A phenylalanine set among aliphatic side chains, where strands meet helices, distinguishes this site on integration host factor subunit alpha from Azorhizobium caulinodans.

Target: MAGRTITRADLCEAVYQQVGLSRTESAALVEMVLREIADCLAKGETVKLSSFGSFVVRDKGQRVGRNPKTGEEVPIEPRRVMVFKPSSILKNRINGRTGKAAGRE

Starting 74-residue minibinder: PPPRTLELPLRNEPGVEPDLGNPRERLRLAARVIFSRVEEQAFELAEELVARGMGGEAAFARSPERIMRDLLNQ

Structure prediction before any mutation:
Amino acid sequence: MAGRTITRADLCEAVYQQVGLSRTESAALVEMVLREIADCLAKGETVKLSSFGSFVVRDKGQRVGRNPKTGEEVPIEPRRVMVFKPSSILKNRINGRTGKAAGRE
Amino acid sequence: PPPRTLELPLRNEPGVEPDLGNPRERLRLAARVIFSRVEEQAFELAEELVARGMGGEAAFARSPERIMRDLLNQ
Repeated sequence: MAGRTITRADLCEAVYQQVGLSRTESAALVEMVLREIADCLAKGETVKLSSFGSFVVRDKGQRVGRNPKTGEEVPIEPRRVMVFKPSSILKNRINGRTGKAAGRE
Repeated sequence: PPPRTLELPLRNEPGVEPDLGNPRERLRLAARVIFSRVEEQAFELAEELVARGMGGEAAFARSPERIMRDLLNQ
């Protein structure tokens, strides 16, 4: 039952076990990777992860609204949203895993 | 203008042993482990959403977004 998402502690353990560095360095590496990604997305930049996909920031666009009391034009704050775009390798795995394979047998 | 892209090469080069003495290689290998786990959980969450009636491609697109958002907010 997957009721919760993976945590930084879970990632630290996985790095420790699979890369073979100390727990302290594994925790530092997890922090650095996630910090790099957060900083990149906060700037509106794309994070490309080969074979997996990309996290892309999309702007809702800057717009001009109008104050209904004064009629004065005011800027509406742009909104940024994070979108994940899977790679074609991942899309093929998704198709094979979510329903296509069952219909071929 | 310069590319506005952070690229993390997650694949090992064929026939090349990773150099753990290199800080960039340690970071890359950690990123590879991180996103292997993110991918696996994305499939688990997507399968639950499909079982609840969501279309498979939509479920898979939204799961990495949720997982990453949760990780970044910790």

Every structure and outcome here comes from prediction rather than measurement. Each trial makes replacements in the incumbent, the best binder design so far.

## Trial 1

Q: With tryptophan in place of Glu7, a strand residue against target Lys48, is binding tighter or looser?

A: Neither; predicted binding is similar, and the incumbent stays. The ring also meets Lys48, finding no additional partner.

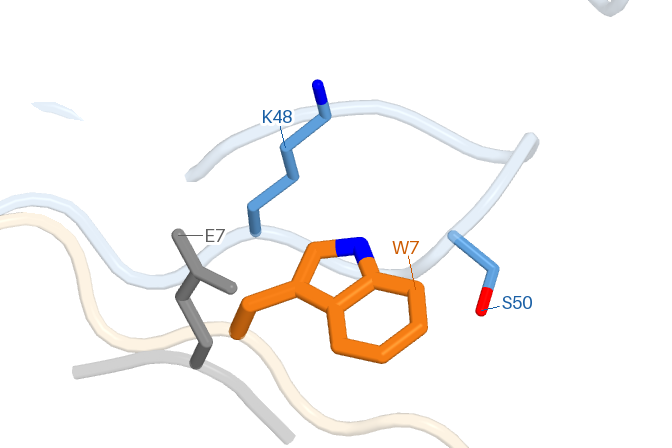
Tryptophan (orange) in place of Glu7 (gray), with target Lys48 and Ser50 (blue). Throughout, dashed lines are the polar contacts of just the one model drawn; the text follows the consensus of the predictions, so the two can differ.

## Trial 2

Q: Binder Ala30 touches target Val15 and Leu29; binder Leu72 touches target Leu34 and Ala38. What do leucine in place of Ala30 and glutamine in place of Leu72 do to binding?

A: They greatly impair predicted binding and are dropped. The binder cannot be placed reliably. Crowding at 30 or polarity at 72 could be responsible.

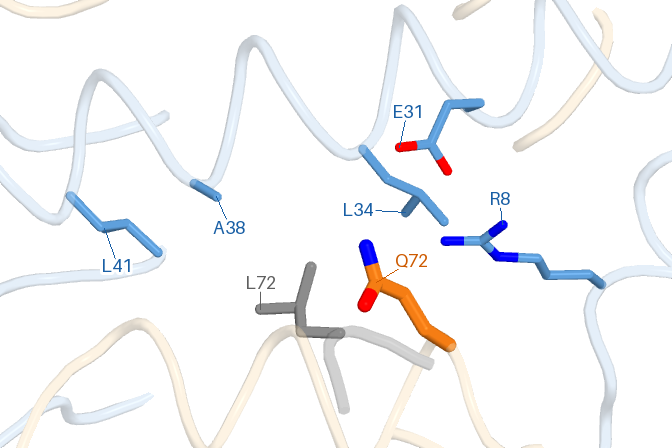
Glutamine in place of Leu72, with target Leu34 and Ala38.

## Trial 3

Q: How would leucine in place of Arg37, on the first helix against target Ile6, Leu11 and Ala14, change engagement?

A: It slightly strengthens predicted engagement and is kept. Leucine retains Leu11 and Ala14, nonpolar partners that probably suit it better than a charged residue.

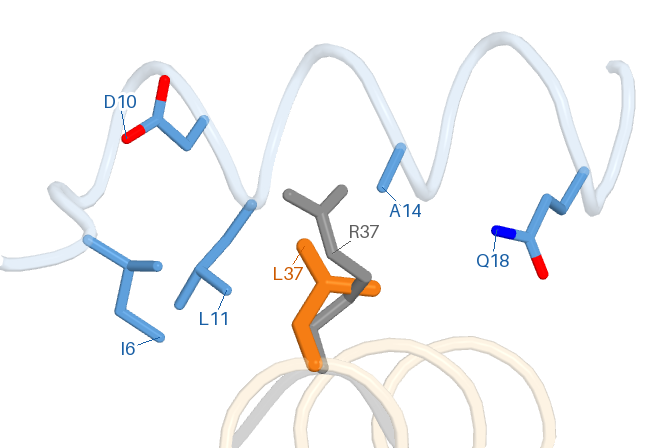
Leucine in place of Arg37, with target Ile6, Leu11 and Ala14.

## Trial 4

Q: Does glycine in place of Thr5, a loop residue touching target Thr46, tighten or loosen binding?

A: Predicted binding tightens, and glycine joins the incumbent. Its backbone hydrogen-bonds to target Glu45, perhaps through a conformation less accessible to threonine.

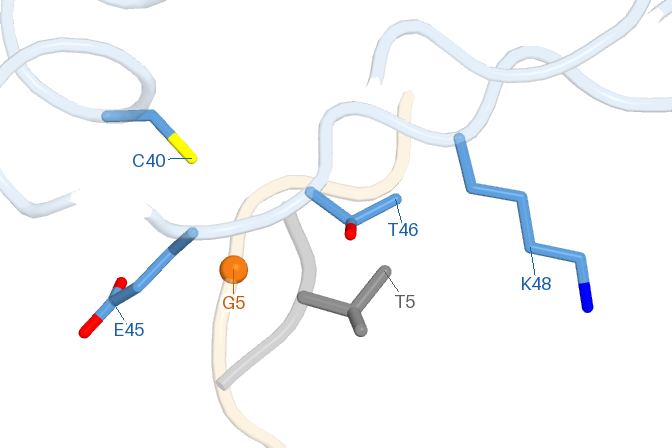
Glycine in place of Thr5, with target Glu45 and Thr46.

## Trial 5

Q: What does glutamine in place of Phe43, on the first helix against target Arg97, do to binding?

A: It impairs predicted binding and is discarded. Glutamine still touches Arg97, but binder Glu47 loses its salt bridge there. The ring may offer arginine a better resting surface.

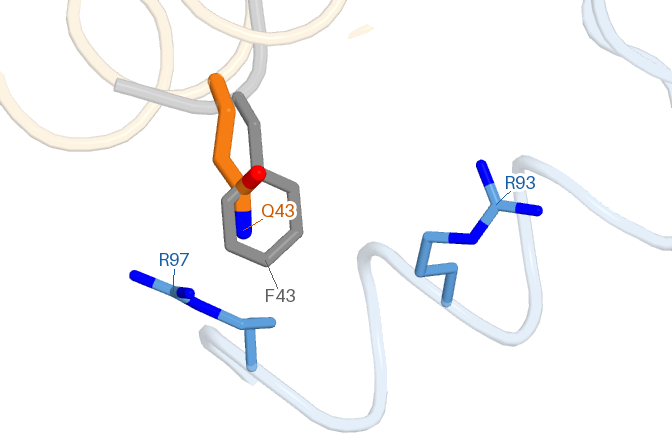
Glutamine in place of Phe43, with target Arg93 and Arg97.

## Trial 6

Q: Binder Gln41 hydrogen-bonds to the target backbone at Arg4 and Ile6; binder Glu47 pairs with target Arg97. How would lysine in place of Gln41 and alanine in place of Glu47 change engagement?

A: Modelled engagement is about unchanged, so neither is kept. Lysine touches Ile6, but the hydrogen bonds and salt bridge disappear, suggesting they are dispensable.

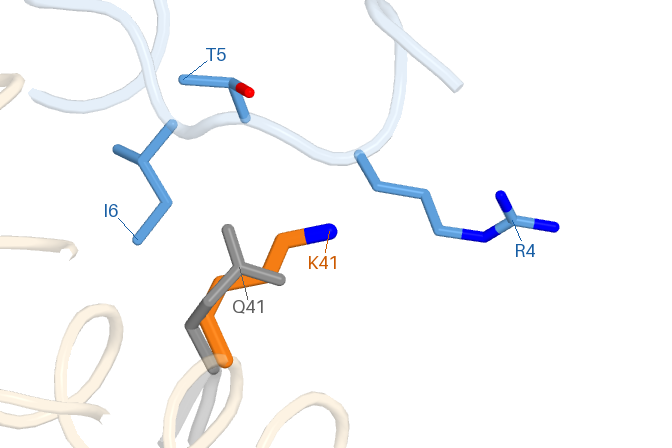
Lysine in place of Gln41, with target Arg4, Thr5 and Ile6.

## Trial 7

Q: Is binding tighter or looser with aspartate in place of Glu7, beside target Lys48, and lysine in place of Gln41, which contacts target Arg4 through Ile6?

A: Neither, by prediction; the incumbent stands. Aspartate retains Lys48. Lysine bonds to Arg4's backbone but approaches its positive charge, perhaps offset by a new salt bridge from binder Glu48.

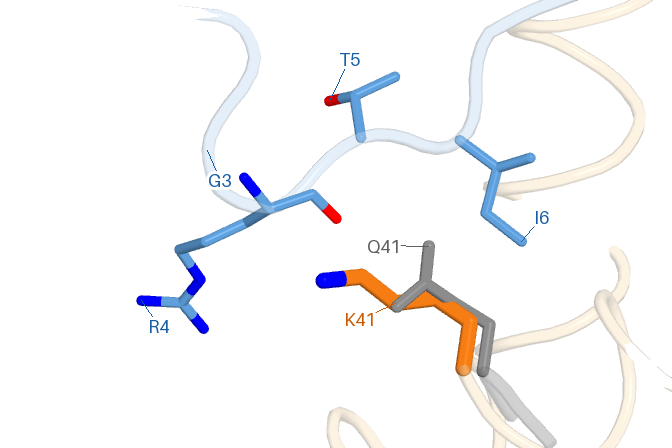
Lysine in place of Gln41, with target Gly3 through Ile6.

## Trial 8

Q: What does valine in place of Leu27, on the first helix against target Met32 and Val33, do to binding?

A: It leaves predicted binding much the same and is not retained. The shorter side chain reaches only Met32, so leucine's Val33 contact apparently adds little.

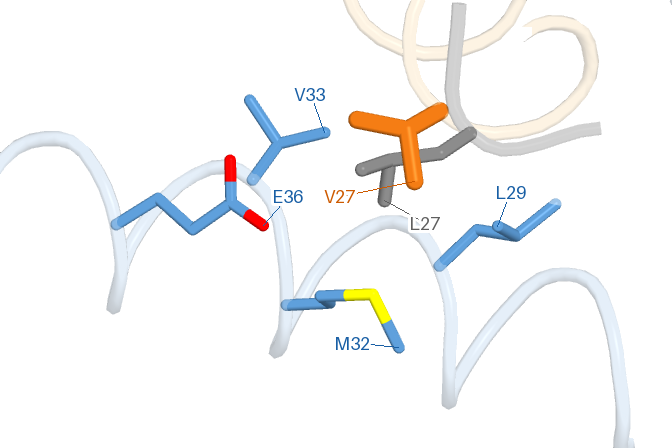
Valine in place of Leu27, with target Met32 and Val33.

## Trial 9

Q: Binder loop residue Arg11 grazes target Ser50, while binder Leu27 meets target Met32 and Val33. How would glutamate in place of Arg11 and phenylalanine in place of Leu27 change engagement?

A: They strengthen predicted engagement, and both carry forward. Glutamate hydrogen-bonds to target Ser50 and Ser51; phenylalanine keeps leucine's partners and adds target Glu36. The bonds, the broader packing or both may contribute.

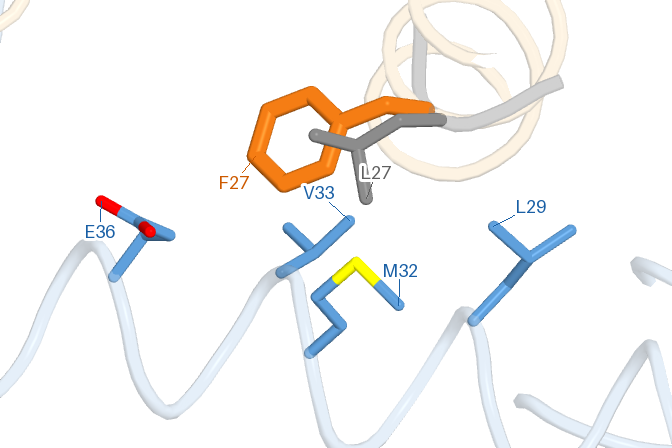
Phenylalanine in place of Leu27, with target Met32, Val33 and Glu36.

## Trial 10

Q: Binder Glu7 touches target Lys48, and binder Gly56 skims target Ile94 and Thr98. Do asparagine in place of Glu7 and proline in place of Gly56 tighten or loosen binding?

A: Expected binding is similar, and the incumbent remains. Asparagine scarcely reaches Lys48. Proline meets target Ala102 and Gly103, near the chain's end and possibly too mobile to help.

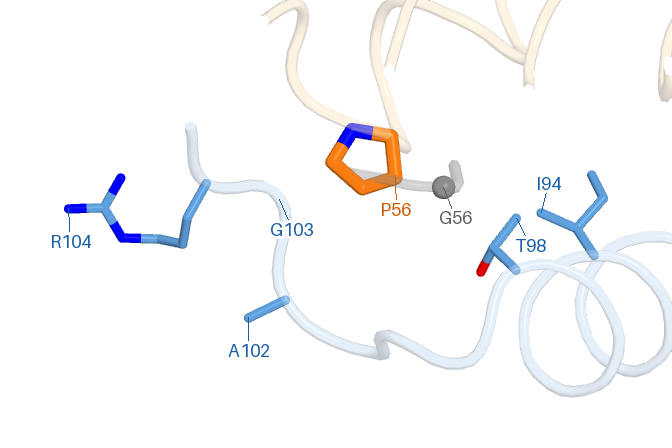
Proline in place of Gly56, with target Ala102 and Gly103.

## Trial 11

Q: What does lysine in place of Phe27, which lies against target Met32, Val33 and Glu36, do to binding?

A: It slightly impairs predicted binding, so phenylalanine stays. Lysine keeps Met32 and forms a salt bridge with Glu36 but loses Val33. Charge pairing apparently falls short of replacing the ring's packing.

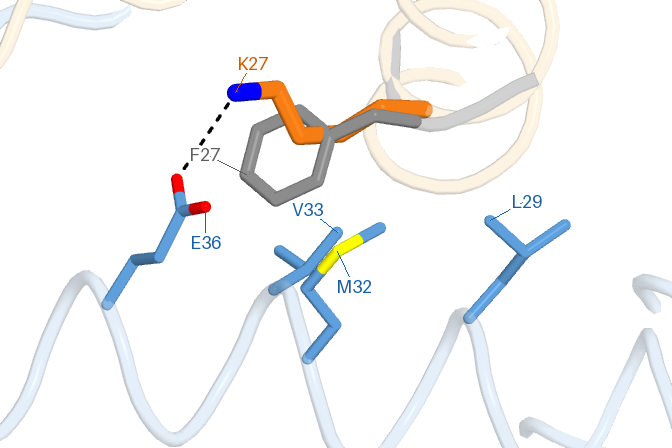
Lysine in place of Phe27, with target Met32, Val33 and Glu36.

## Trial 12

Q: Binder Leu8 pairs its backbone with target Lys48 and Ser50; binder Phe35 contacts target Ile37, Leu49, Phe52 and Phe55. How would isoleucine in place of Leu8 and methionine in place of Phe35 change engagement?

A: Computed engagement hardly changes; neither is adopted. The strand pairing survives, and methionine retains Leu49 and Phe52, which may suffice.

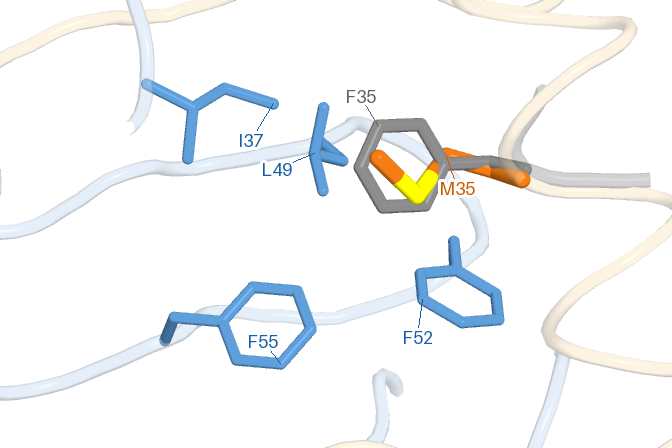
Methionine in place of Phe35, with target Ile37, Leu49, Phe52 and Phe55.

## Trial 13

Q: With only methionine in place of Phe35, facing that same hydrophobic patch, is binding tighter or looser?

A: Neither, as modelled; the incumbent holds. Methionine again loses target Ile37 and Phe55, suggesting that a flexible nonpolar chain on target Leu49 and Phe52 is enough.

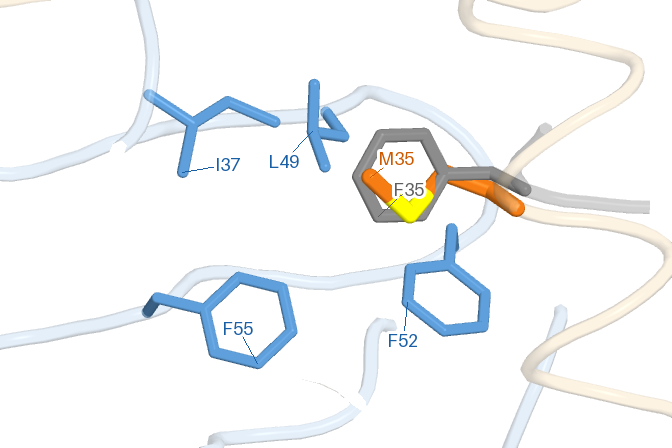
Methionine in place of Phe35, with target Leu49 and Phe52.

## Trial 14

Q: On the binder's first helix, Val33 touches target Ala14, Val15 and Gln18, and Ile34 touches target Leu11, Val30 and Val33. What do leucine in place of Val33 and methionine in place of Ile34 do to binding?

A: They severely impair predicted binding and are dropped. Leucine loses Ala14, while methionine adds target Leu34. Longer side chains may wedge the helices apart, though neither replacement is tested alone.

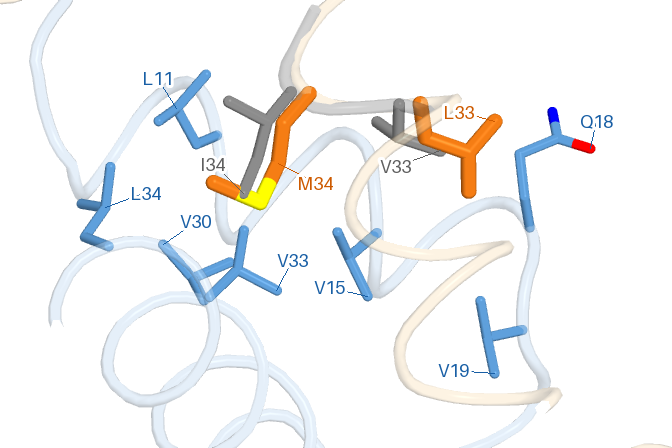
Leucine in place of Val33 and methionine in place of Ile34, with target Leu11, Val15 and Val30.

## Trial 15

Q: How would tryptophan in place of Ala61, a second-helix residue just brushing target Phe84, change engagement?

A: Predicted engagement stays level, and alanine remains. Tryptophan reaches target Pro86, Leu90, Lys91, Ile94 and Ala102, but binder Glu39 and Phe43 lose contacts, possibly cancelling the gain.

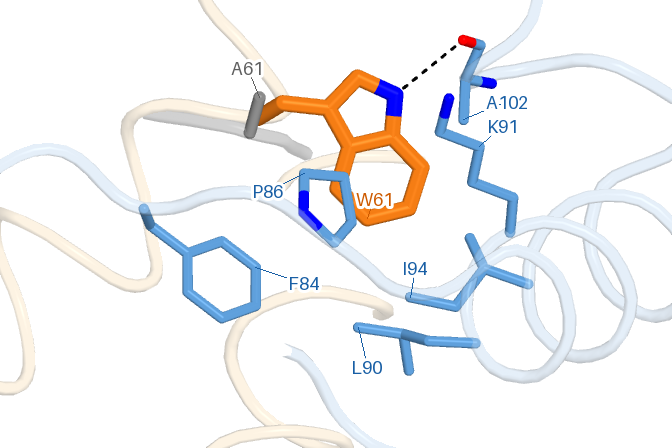
Tryptophan in place of Ala61, with target Pro86, Leu90 and Ile94.

## Trial 16

Q: Does tyrosine in place of Arg69, on the second helix and scarcely touching target Met82, tighten or loosen binding?

A: Predicted binding loosens, so arginine stays. Tyrosine meets Met82 just as lightly, and the contacts do not explain the decline.

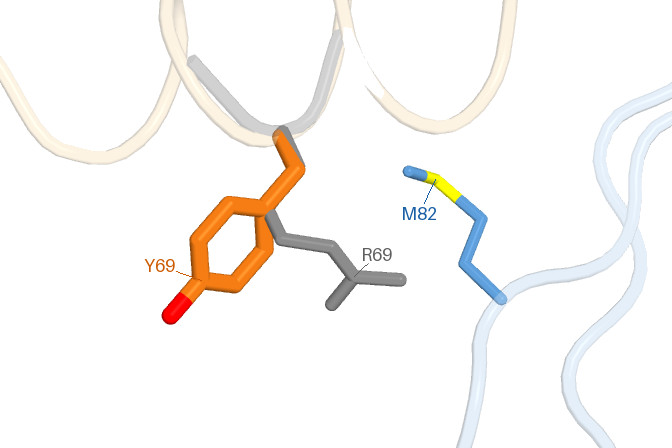
Tyrosine in place of Arg69, with target Met82.

## Trial 17

Q: What does tyrosine in place of Phe60, on the second helix against target Leu90 and Ile94, do to binding?

A: It impairs predicted binding and is set aside. Tyrosine keeps Ile94 but trades Leu90 for target Thr98, perhaps because its hydroxyl resists burial among nonpolar residues.

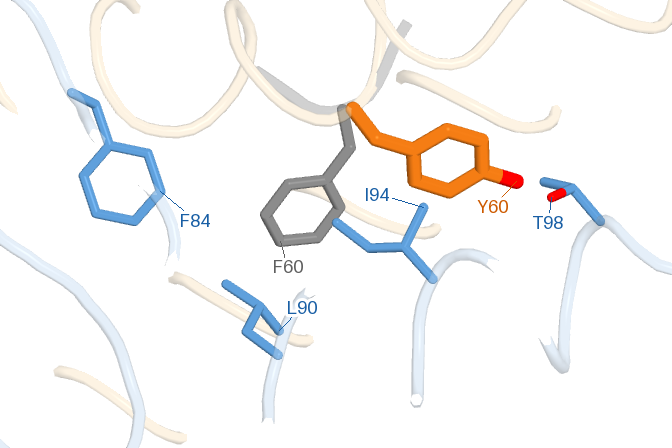
Tyrosine in place of Phe60, with target Leu90, Ile94 and Thr98.

## The design and its target

The overall best design, from trial 9, carries Gly5, Glu11, Phe27 and Leu37 and is predicted to bind far better than the start.

Its sequence: PPPRGLELPLENEPGVEPDLGNPRERFRLAARVIFSLVEEQAFELAEELVARGMGGEAAFARSPERIMRDLLNQ

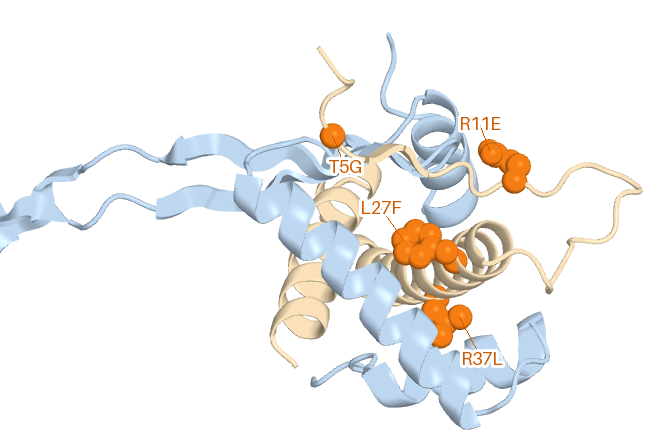
The whole complex, with the target pale blue, the binder pale orange and side chains differing from the start as orange spheres.

The predictions favor a binder whose strand, through Leu6 and Leu8, pairs with the target backbone at Thr46, Lys48 and Ser50, preceded by glycine at binder position 5. Position 7 tolerates varied side chains. Glutamate at 11 is favored together with phenylalanine at 27, although its bond to target Ser50 also disappears in variants that fare equally well.

Nonpolar helix faces carry much of the modelled interface. The predictions favor keeping compact residues at binder positions 30, 33 and 34, phenylalanine or methionine at 35 against target Phe52, and phenylalanine at 43 and 60. They mildly prefer leucine to arginine at 37 and phenylalanine to lysine at 27.

They argue against lengthening 33 and 34 together, combining a bulkier 30 with a polar 72, and placing glutamine at 43 or tyrosine at 60 or 69. Extra contacts alone, as with tryptophan at 61, need not improve predicted binding.